The starting design was a nanobody modelled against a cold-shock domain (CSD) protein from Pseudomonas, which it contacted through CDR2 and CDR3.

Target sequence: MSEAKVAKVKMFNTKLKAGFLDYEIDEDDVVLPSEAVGSLDLKNGDEVSFEVIKKGDKHHATNVKLK

Starting nanobody: QVQLQESGGGLVMTGGSLRLSCAVSGRTLSDYTMAWFRQAPGKEREFVSGMFRDVDFAYSADSVKDRFTISRDKTKNTVYLQMNSLKPEDTAVYYCAAGSFTKVRYLMSPEGYDYWGQGTQVTVSS

Modelled complex:
């Protein structure tokens, strides 16, 4: 069971409501997908708690909460 | 062998709009991270907007993020750059680029891209 992690939002696209987190796994940033953002009003630099799942060649954030 | 062909450039007044197209031939668009770069005279080529091949995500440089939108049409094997609210400082040659990488750190680096179009001129007048 993965533990919650904390990182800042980066490269956030407000139209798509998706971006990346400043947290690397396998030398690549974790994806912040739109389904994990939901109704949160996020911007670059916001700190979130999250859990990680692997999806294809990337890791995706889940259970995202603004800190 | 992949070939990229840009079109849609031209002369436009400040505040106007243009839509650039980049037709991809030789390989399917979905095999590549696609981006637009631009180069004004005497300046270095700079990142404008890009889309990763392996996630449904687009990102644009801060200077254009509210005005330019990258998109793609897989059925036409074409990438677009919708440019709105154009300013004189947007005047440049715009290049389409394709790279096989997936890592985020390469998105904004011209060195990460293997294939480039010839460019299309966009001129924004007062």
């Amino acid at each position: 069971m993965s533990e919650a992690k904390v990182a800042k939002v980066k490269m956030f696209n407000t139209k798509l409501k998706a971006g990346f987190l400043d947290y690397e796994i396998d030398e690549d940033d974790v994806v912040l997908p739109s389904e994990a953002v939901g109704s949160l009003d996020l911007k670059n630099g916001d700190e979130v708690s999250f859990e990680v799942i692997k999806k294809g060649d990337k890791h995706h954030a889940t259970n995202v909460k603004l800190k | 062998q992949v070939q990229l062909q840009e079109s849609g450039g031209g002369l436009v007044m400040t505040g106007g709009s243009l839509r650039l197209s980049c037709a991809v031939s030789g390989r399917t668009l979905s095999d590549y991270t696609m981006a637009w770069f631009r180069q004004a005279p005497g300046k270095e080529r700079e990142f404008v907007s890009g889309m990763f091949r392996d996630v449904d995500f687009a990102y644009s440089a801060d200077s254009v993020k509210d005005r330019f939108t990258i998109s793609r049409d897989k059925t036409k094997n074409t990438v677009y750059l919708q440019m709105n609210s154009l300013k004189p400082e947007d005047t440049a040659v715009y290049y389409c680029a394709a790279g096989s990488f997936t890592k985020v750190r390469y998105l904004m680096s011209p060195e990460g891209y293997d294939y480039w179009g010839q460019g299309t001129q966009v001129t924004v007048s007062s």

Residues are numbered sequentially along each chain, not by an antibody scheme. In CDR2, F52, F57 and Y59 lay against a largely nonpolar target patch around M11 and F20, while D54 and V55 met the target's K58. In CDR3, V104 shared that patch and K103 formed a salt bridge with the target's E27. All structures and binding outcomes here are predictions, and experiments might show otherwise. Each trial was compared with the best design so far, called the template.

## Trial 1: positions 52 and 112

The edits were F to R at position 52 and G to A at position 112. F52 had rested on the target's F20, while G112 had no stable contact. The variant underperformed in silico and could not be docked reliably. Replacing an aromatic contact with a charge may have been costly, though the two edits were not separated.

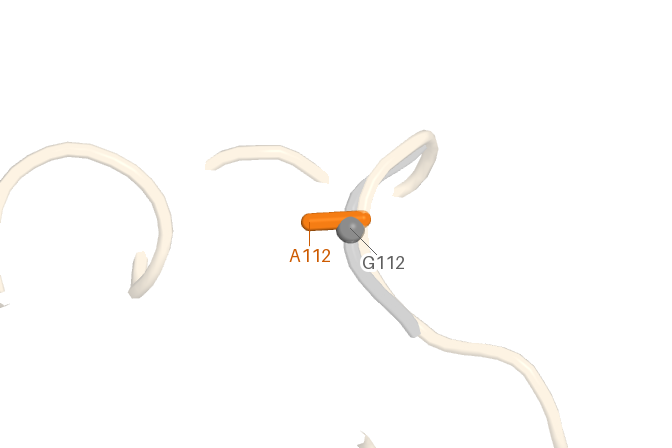
G to A at position 112, overlaid on the earlier pose, with the old side chain gray, the new orange, and no target residue (blue in close-ups) near enough to draw. These views use one predicted model apiece and draw its polar contacts as dashes; some don't hold up in repeat predictions, and the text doesn't count them.

## Trial 2: positions 101 and 102

Next came F to N at position 101 and T to I at position 102. F101 had no lasting contact, and T102 made a backbone hydrogen bond to the target's K58. The pair outperformed in silico and became the template. Neither position changed its contacts, but F52, R53 and V55 gained contacts with the target's K58, D57 and V31, respectively. The benefit may have come indirectly, through how the loops settled.

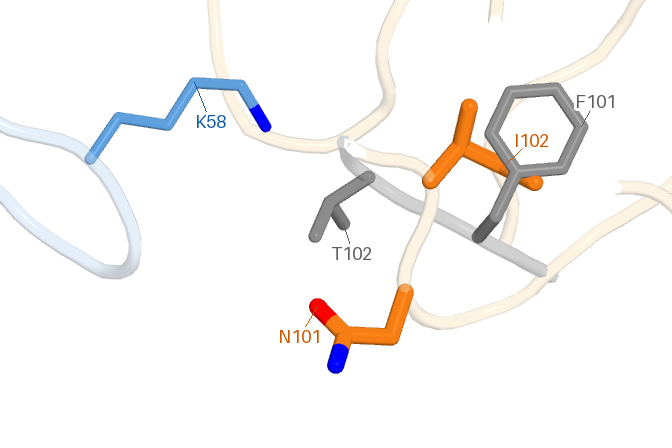
T to I at position 102 and F to N at position 101, with the target's K58.

## Trial 3: position 105

R to E at position 105 reversed the charge of a residue salt-bridged to the target's E24. This underperformed in silico, leaving no dependable pose. A glutamate would probably be repelled by this acidic stretch of the target.

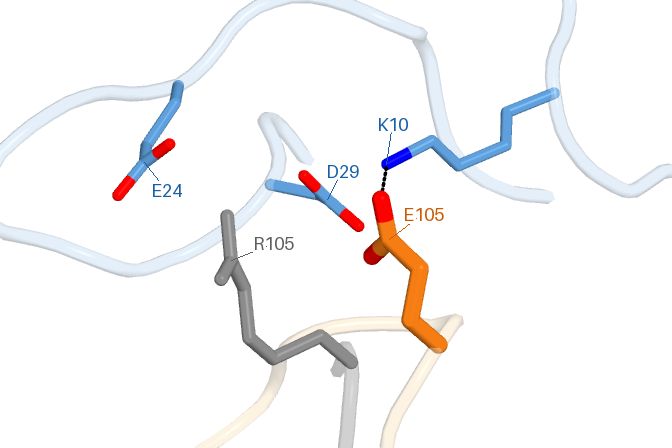
R to E at position 105, with the target's K10, E24 and D29.

## Trial 4: positions 52 and 59

This trial combined F to S at position 52 with Y to T at position 59. F52 had touched the target's F20 and K58, and Y59 its M11. The variant underperformed by a wide margin in silico, and its placement was uncertain. Exchanging two rings for small polar groups likely left the nonpolar patch poorly covered.

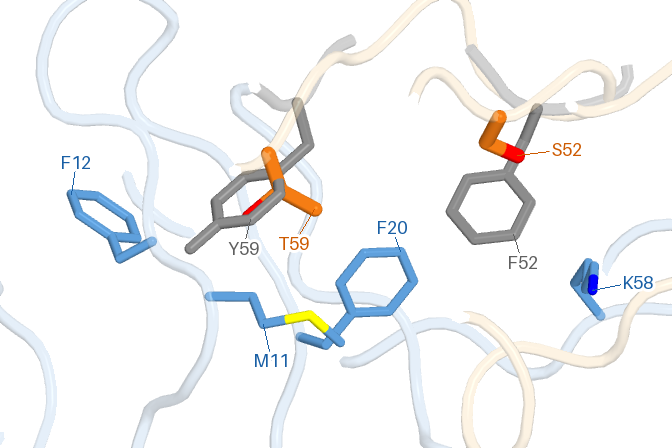
F to S at position 52 and Y to T at position 59, with the target's M11, F12, F20 and K58.

## Trial 5: positions 104 and 105

V to R at position 104 accompanied R to Y at position 105. V104 had nestled among the target's M11, F20, D29 and K58, with a backbone hydrogen bond to D28, and R105 had paired with its E24. In silico, the result greatly underperformed, with no trustworthy pose. Crowding at 104, loss of the salt bridge at 105, or both could be responsible.

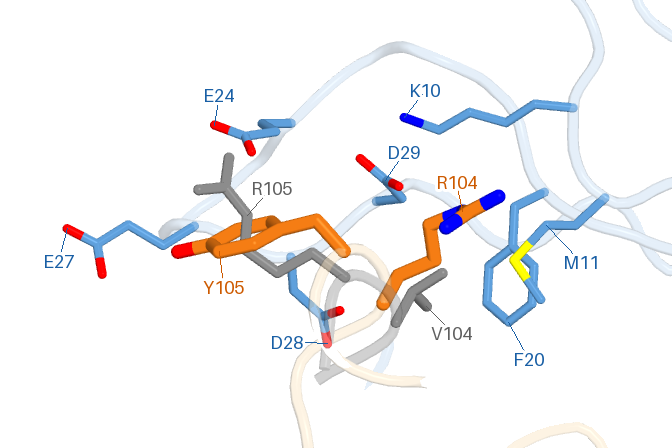
V to R at position 104 and R to Y at position 105, with target residues including M11, F20 and E24.

## Trial 6: positions 103 and 104

The edits were K to R at position 103 and V to W at position 104. K103 had engaged the target's acidic D26, E27 and D28, and V104 its M11 and F20, among others. The combination underperformed in silico and found no clear placement. Since arginine kept the charge, tryptophan's bulk was a plausible but unproven cause.

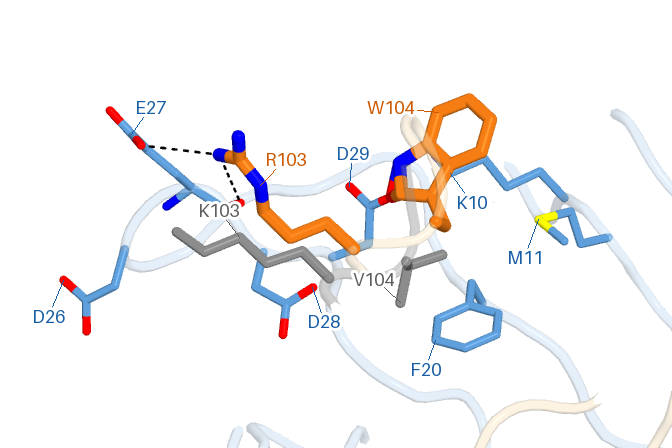
V to W at position 104 and K to R at position 103, with target residues including F20, E27 and D28.

## Trial 7: positions 58 and 105

A to E at position 58 was paired with R to Y at position 105. A58 had only grazed the target's N13 and L16, while R105 bridged to its E24. This variant underperformed the template in silico, without a reliable pose. The lost bridge might explain that, as might a charge placed beside a leucine.

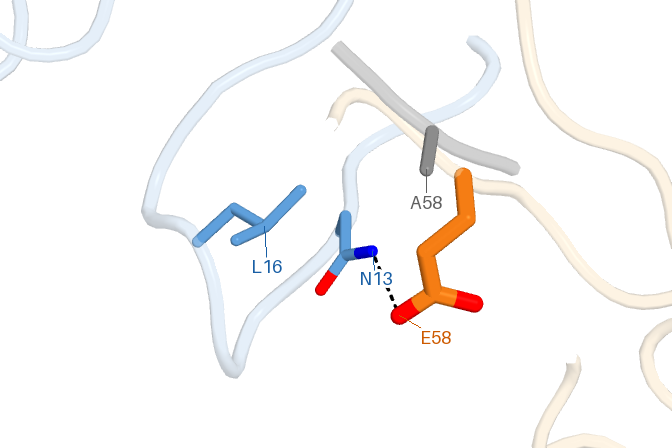
A to E at position 58, with the target's N13 and L16.

## Trial 8: positions 53 and 105

Here the edits were R to K at position 53 and R to G at position 105. These arginines had formed salt bridges with the target's D57 and E24, respectively. In silico the pair underperformed, and the complex was poorly defined. Lysine retained a charge whereas glycine removed the side chain, making position 105 the likelier cause.

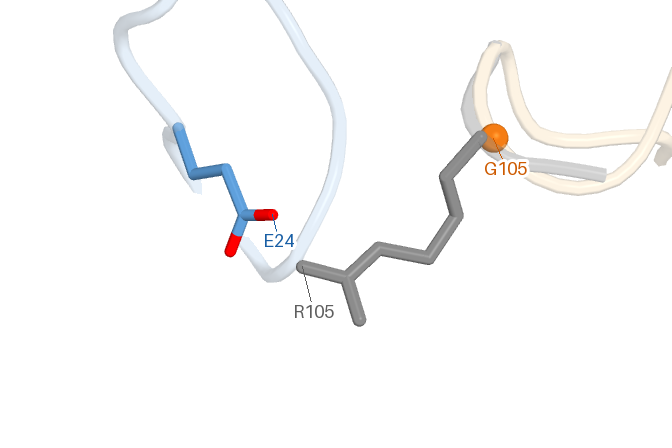
R to G at position 105, with the target's E24.

## Trial 9: position 58

A to P at position 58 altered the residue that lightly brushed the target's N13 and L16. It outperformed in silico and was carried forward. P58 sat against the target's L16, and neighboring F57 gained contact with its V31. Proline probably added nonpolar surface and may also have stiffened CDR2 in a suitable shape.

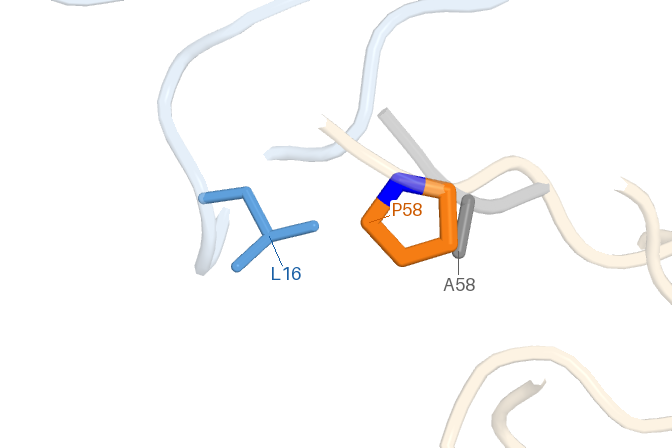
A to P at position 58, with the target's L16.

## Trial 10: positions 54 and 55

D to Q at position 54 came with V to W at position 55. D54 had a salt bridge to the target's K58 and a hydrogen bond to the backbone of D57, despite their like charges. V55 touched the target's V31 and K58. The variant heavily underperformed in silico and lacked a credible pose. Glutamine could not keep the ion pair, and tryptophan may have been too large.

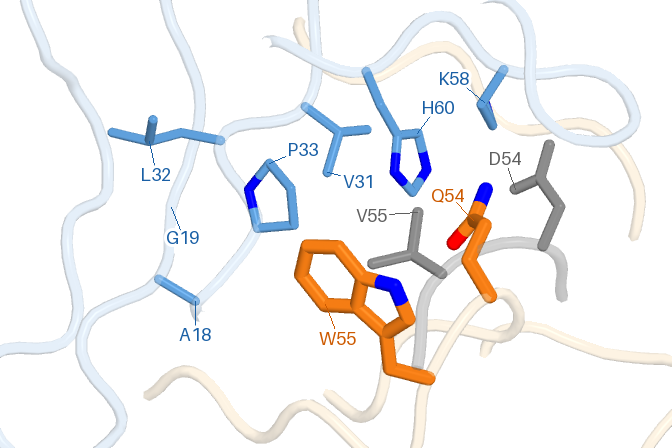
V to W at position 55 and D to Q at position 54, with target residues including V31, K58 and H60.

## Trial 11: positions 57 and 104

The edits were F to W at position 57 and V to F at position 104. F57 had covered the target's A18, G19, F20 and V31, and V104 also met F20. Together they underperformed severely in silico, with no settled placement. Both stayed hydrophobic but grew, suggesting limited room at one or both sites.

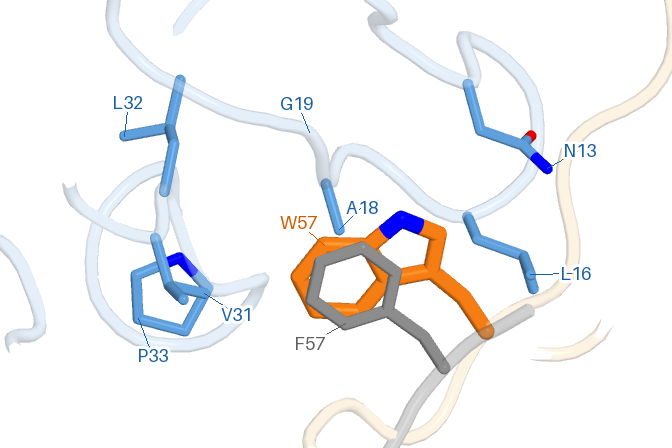
F to W at position 57, with target residues including A18, G19 and V31.

## Trial 12: position 54

D to L at position 54 replaced the aspartate that engaged the target's K58 and the backbone of D57. This single edit greatly underperformed in silico, and the pose became unreliable. Leucine, like glutamine earlier, lacked the negative charge, so the salt bridge probably mattered more than any repulsion from D57.

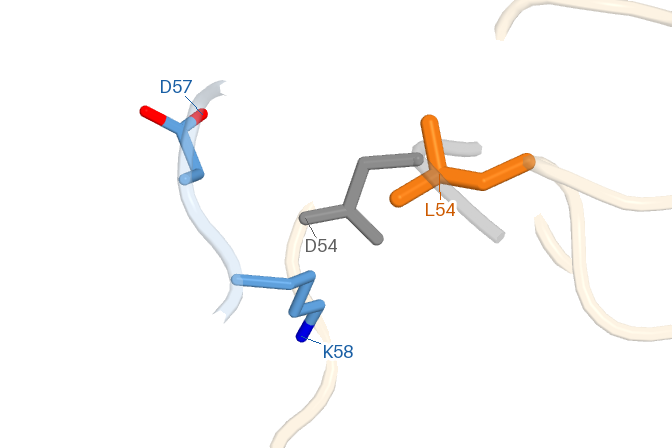
D to L at position 54, with the target's D57 and K58.

## Trial 13: positions 104 and 107

V to A at position 104 was combined with L to F at position 107. V104 had sat against the target's M11, F20, D29 and K58, while L107 only skimmed M11. The design underperformed by a large margin in silico and could not be placed with confidence. Alanine may have left a gap, or the new ring may have crowded M11.

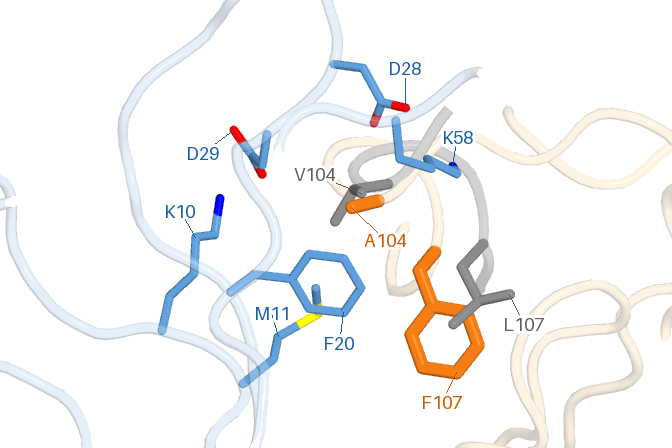
V to A at position 104 and L to F at position 107, with target residues including M11 and F20.

## Trial 14: positions 59 and 106

The edits were Y to V at position 59 and Y to K at position 106. Y59 had leaned on the target's M11, and Y106 had no consistent contact. The variant outperformed in silico and became the template. V59 reached both M11 and F20 on the target, while K106 still made no regular contact. R105 gained a salt bridge with the target's D22 and closer contact with E24, though it neared the like-charged K10 and lost a hydrogen bond to the E27 backbone. A better nonpolar fit or the shift at R105 may have helped, but neither edit was tested alone.

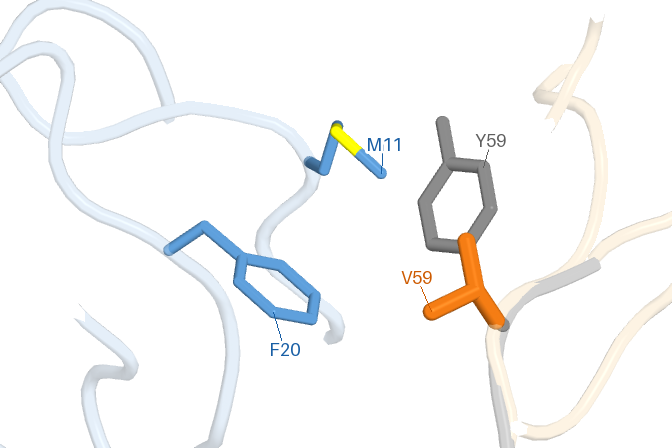
Y to V at position 59, with the target's M11 and F20.

## Trial 15: positions 59 and 103

V to M at position 59 joined K to H at position 103. V59 had touched the target's M11 and F20, and K103 its D28. In silico, the pair markedly underperformed. M59 kept both contacts and H103 added contacts with the target's E27, while V55 lost the target's V31. These changes hardly explained so large a drop, though mostly neutral histidine may have suited the acidic loop less than lysine.

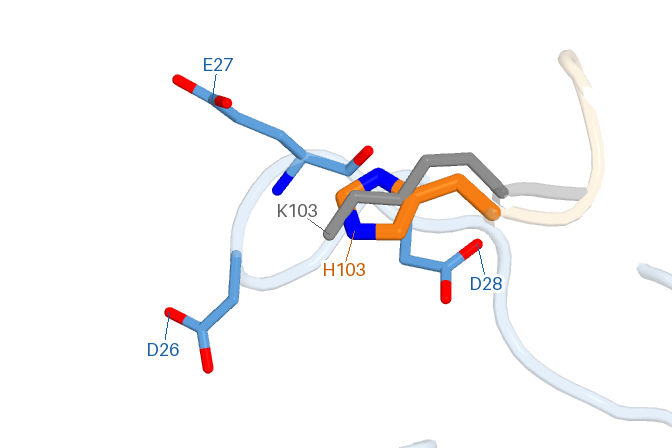
K to H at position 103, with the target's D26, E27 and D28.

## Trial 16: position 57

F to N at position 57 replaced the ring spanning the target's A18, G19, F20 and V31. The edit underperformed in silico. N57 kept only A18, and V59 lost the target's F20, although V55 gained it. A small polar side chain apparently could not cover the same surface.

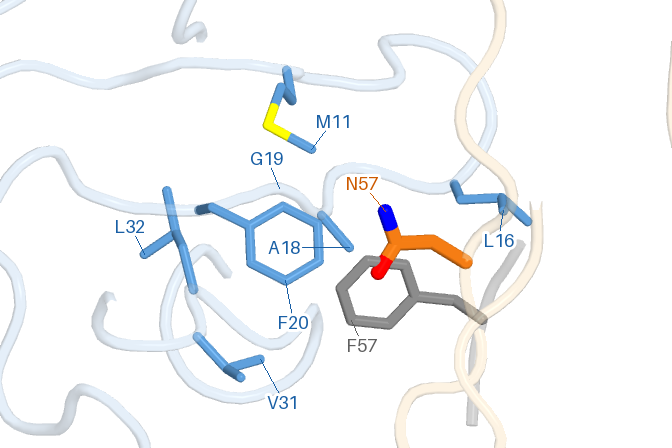
F to N at position 57, with target residues including A18, G19, F20 and V31.

## What the predictions favor

The best design came from trial 14 and carried P58, V59, N101, I102 and K106. It far outperformed the starting design in silico, with moderate confidence in its predicted interface.

Final nanobody: QVQLQESGGGLVMTGGSLRLSCAVSGRTLSDYTMAWFRQAPGKEREFVSGMFRDVDFPVSADSVKDRFTISRDKTKNTVYLQMNSLKPEDTAVYYCAAGSNIKVRKLMSPEGYDYWGQGTQVTVSS

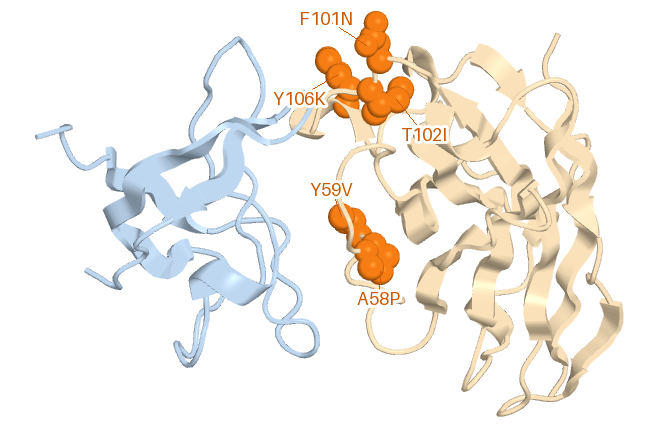
The final complex, with the target pale blue, the binder pale orange, and side chains that differ from the start as orange spheres.

The predictions favor closely fitted hydrophobic side chains over the target's M11, F20 and V31: phenylalanine at binder positions 52 and 57, and valine at 55, 59 and 104. Proline at 58 extends this surface to the target's L16. Around that core they favor complementary charges, with D54 facing the target's K58, R53 its D57, K103 its D28, and R105 its D22, E24 and D29.

Single edits argue most directly against making 54 nonpolar, reversing the charge at 105, or putting a small polar residue at 57. Paired edits suggest also avoiding polar replacements at 52, extra bulk at 55 and 57, and either larger or smaller side chains at 104.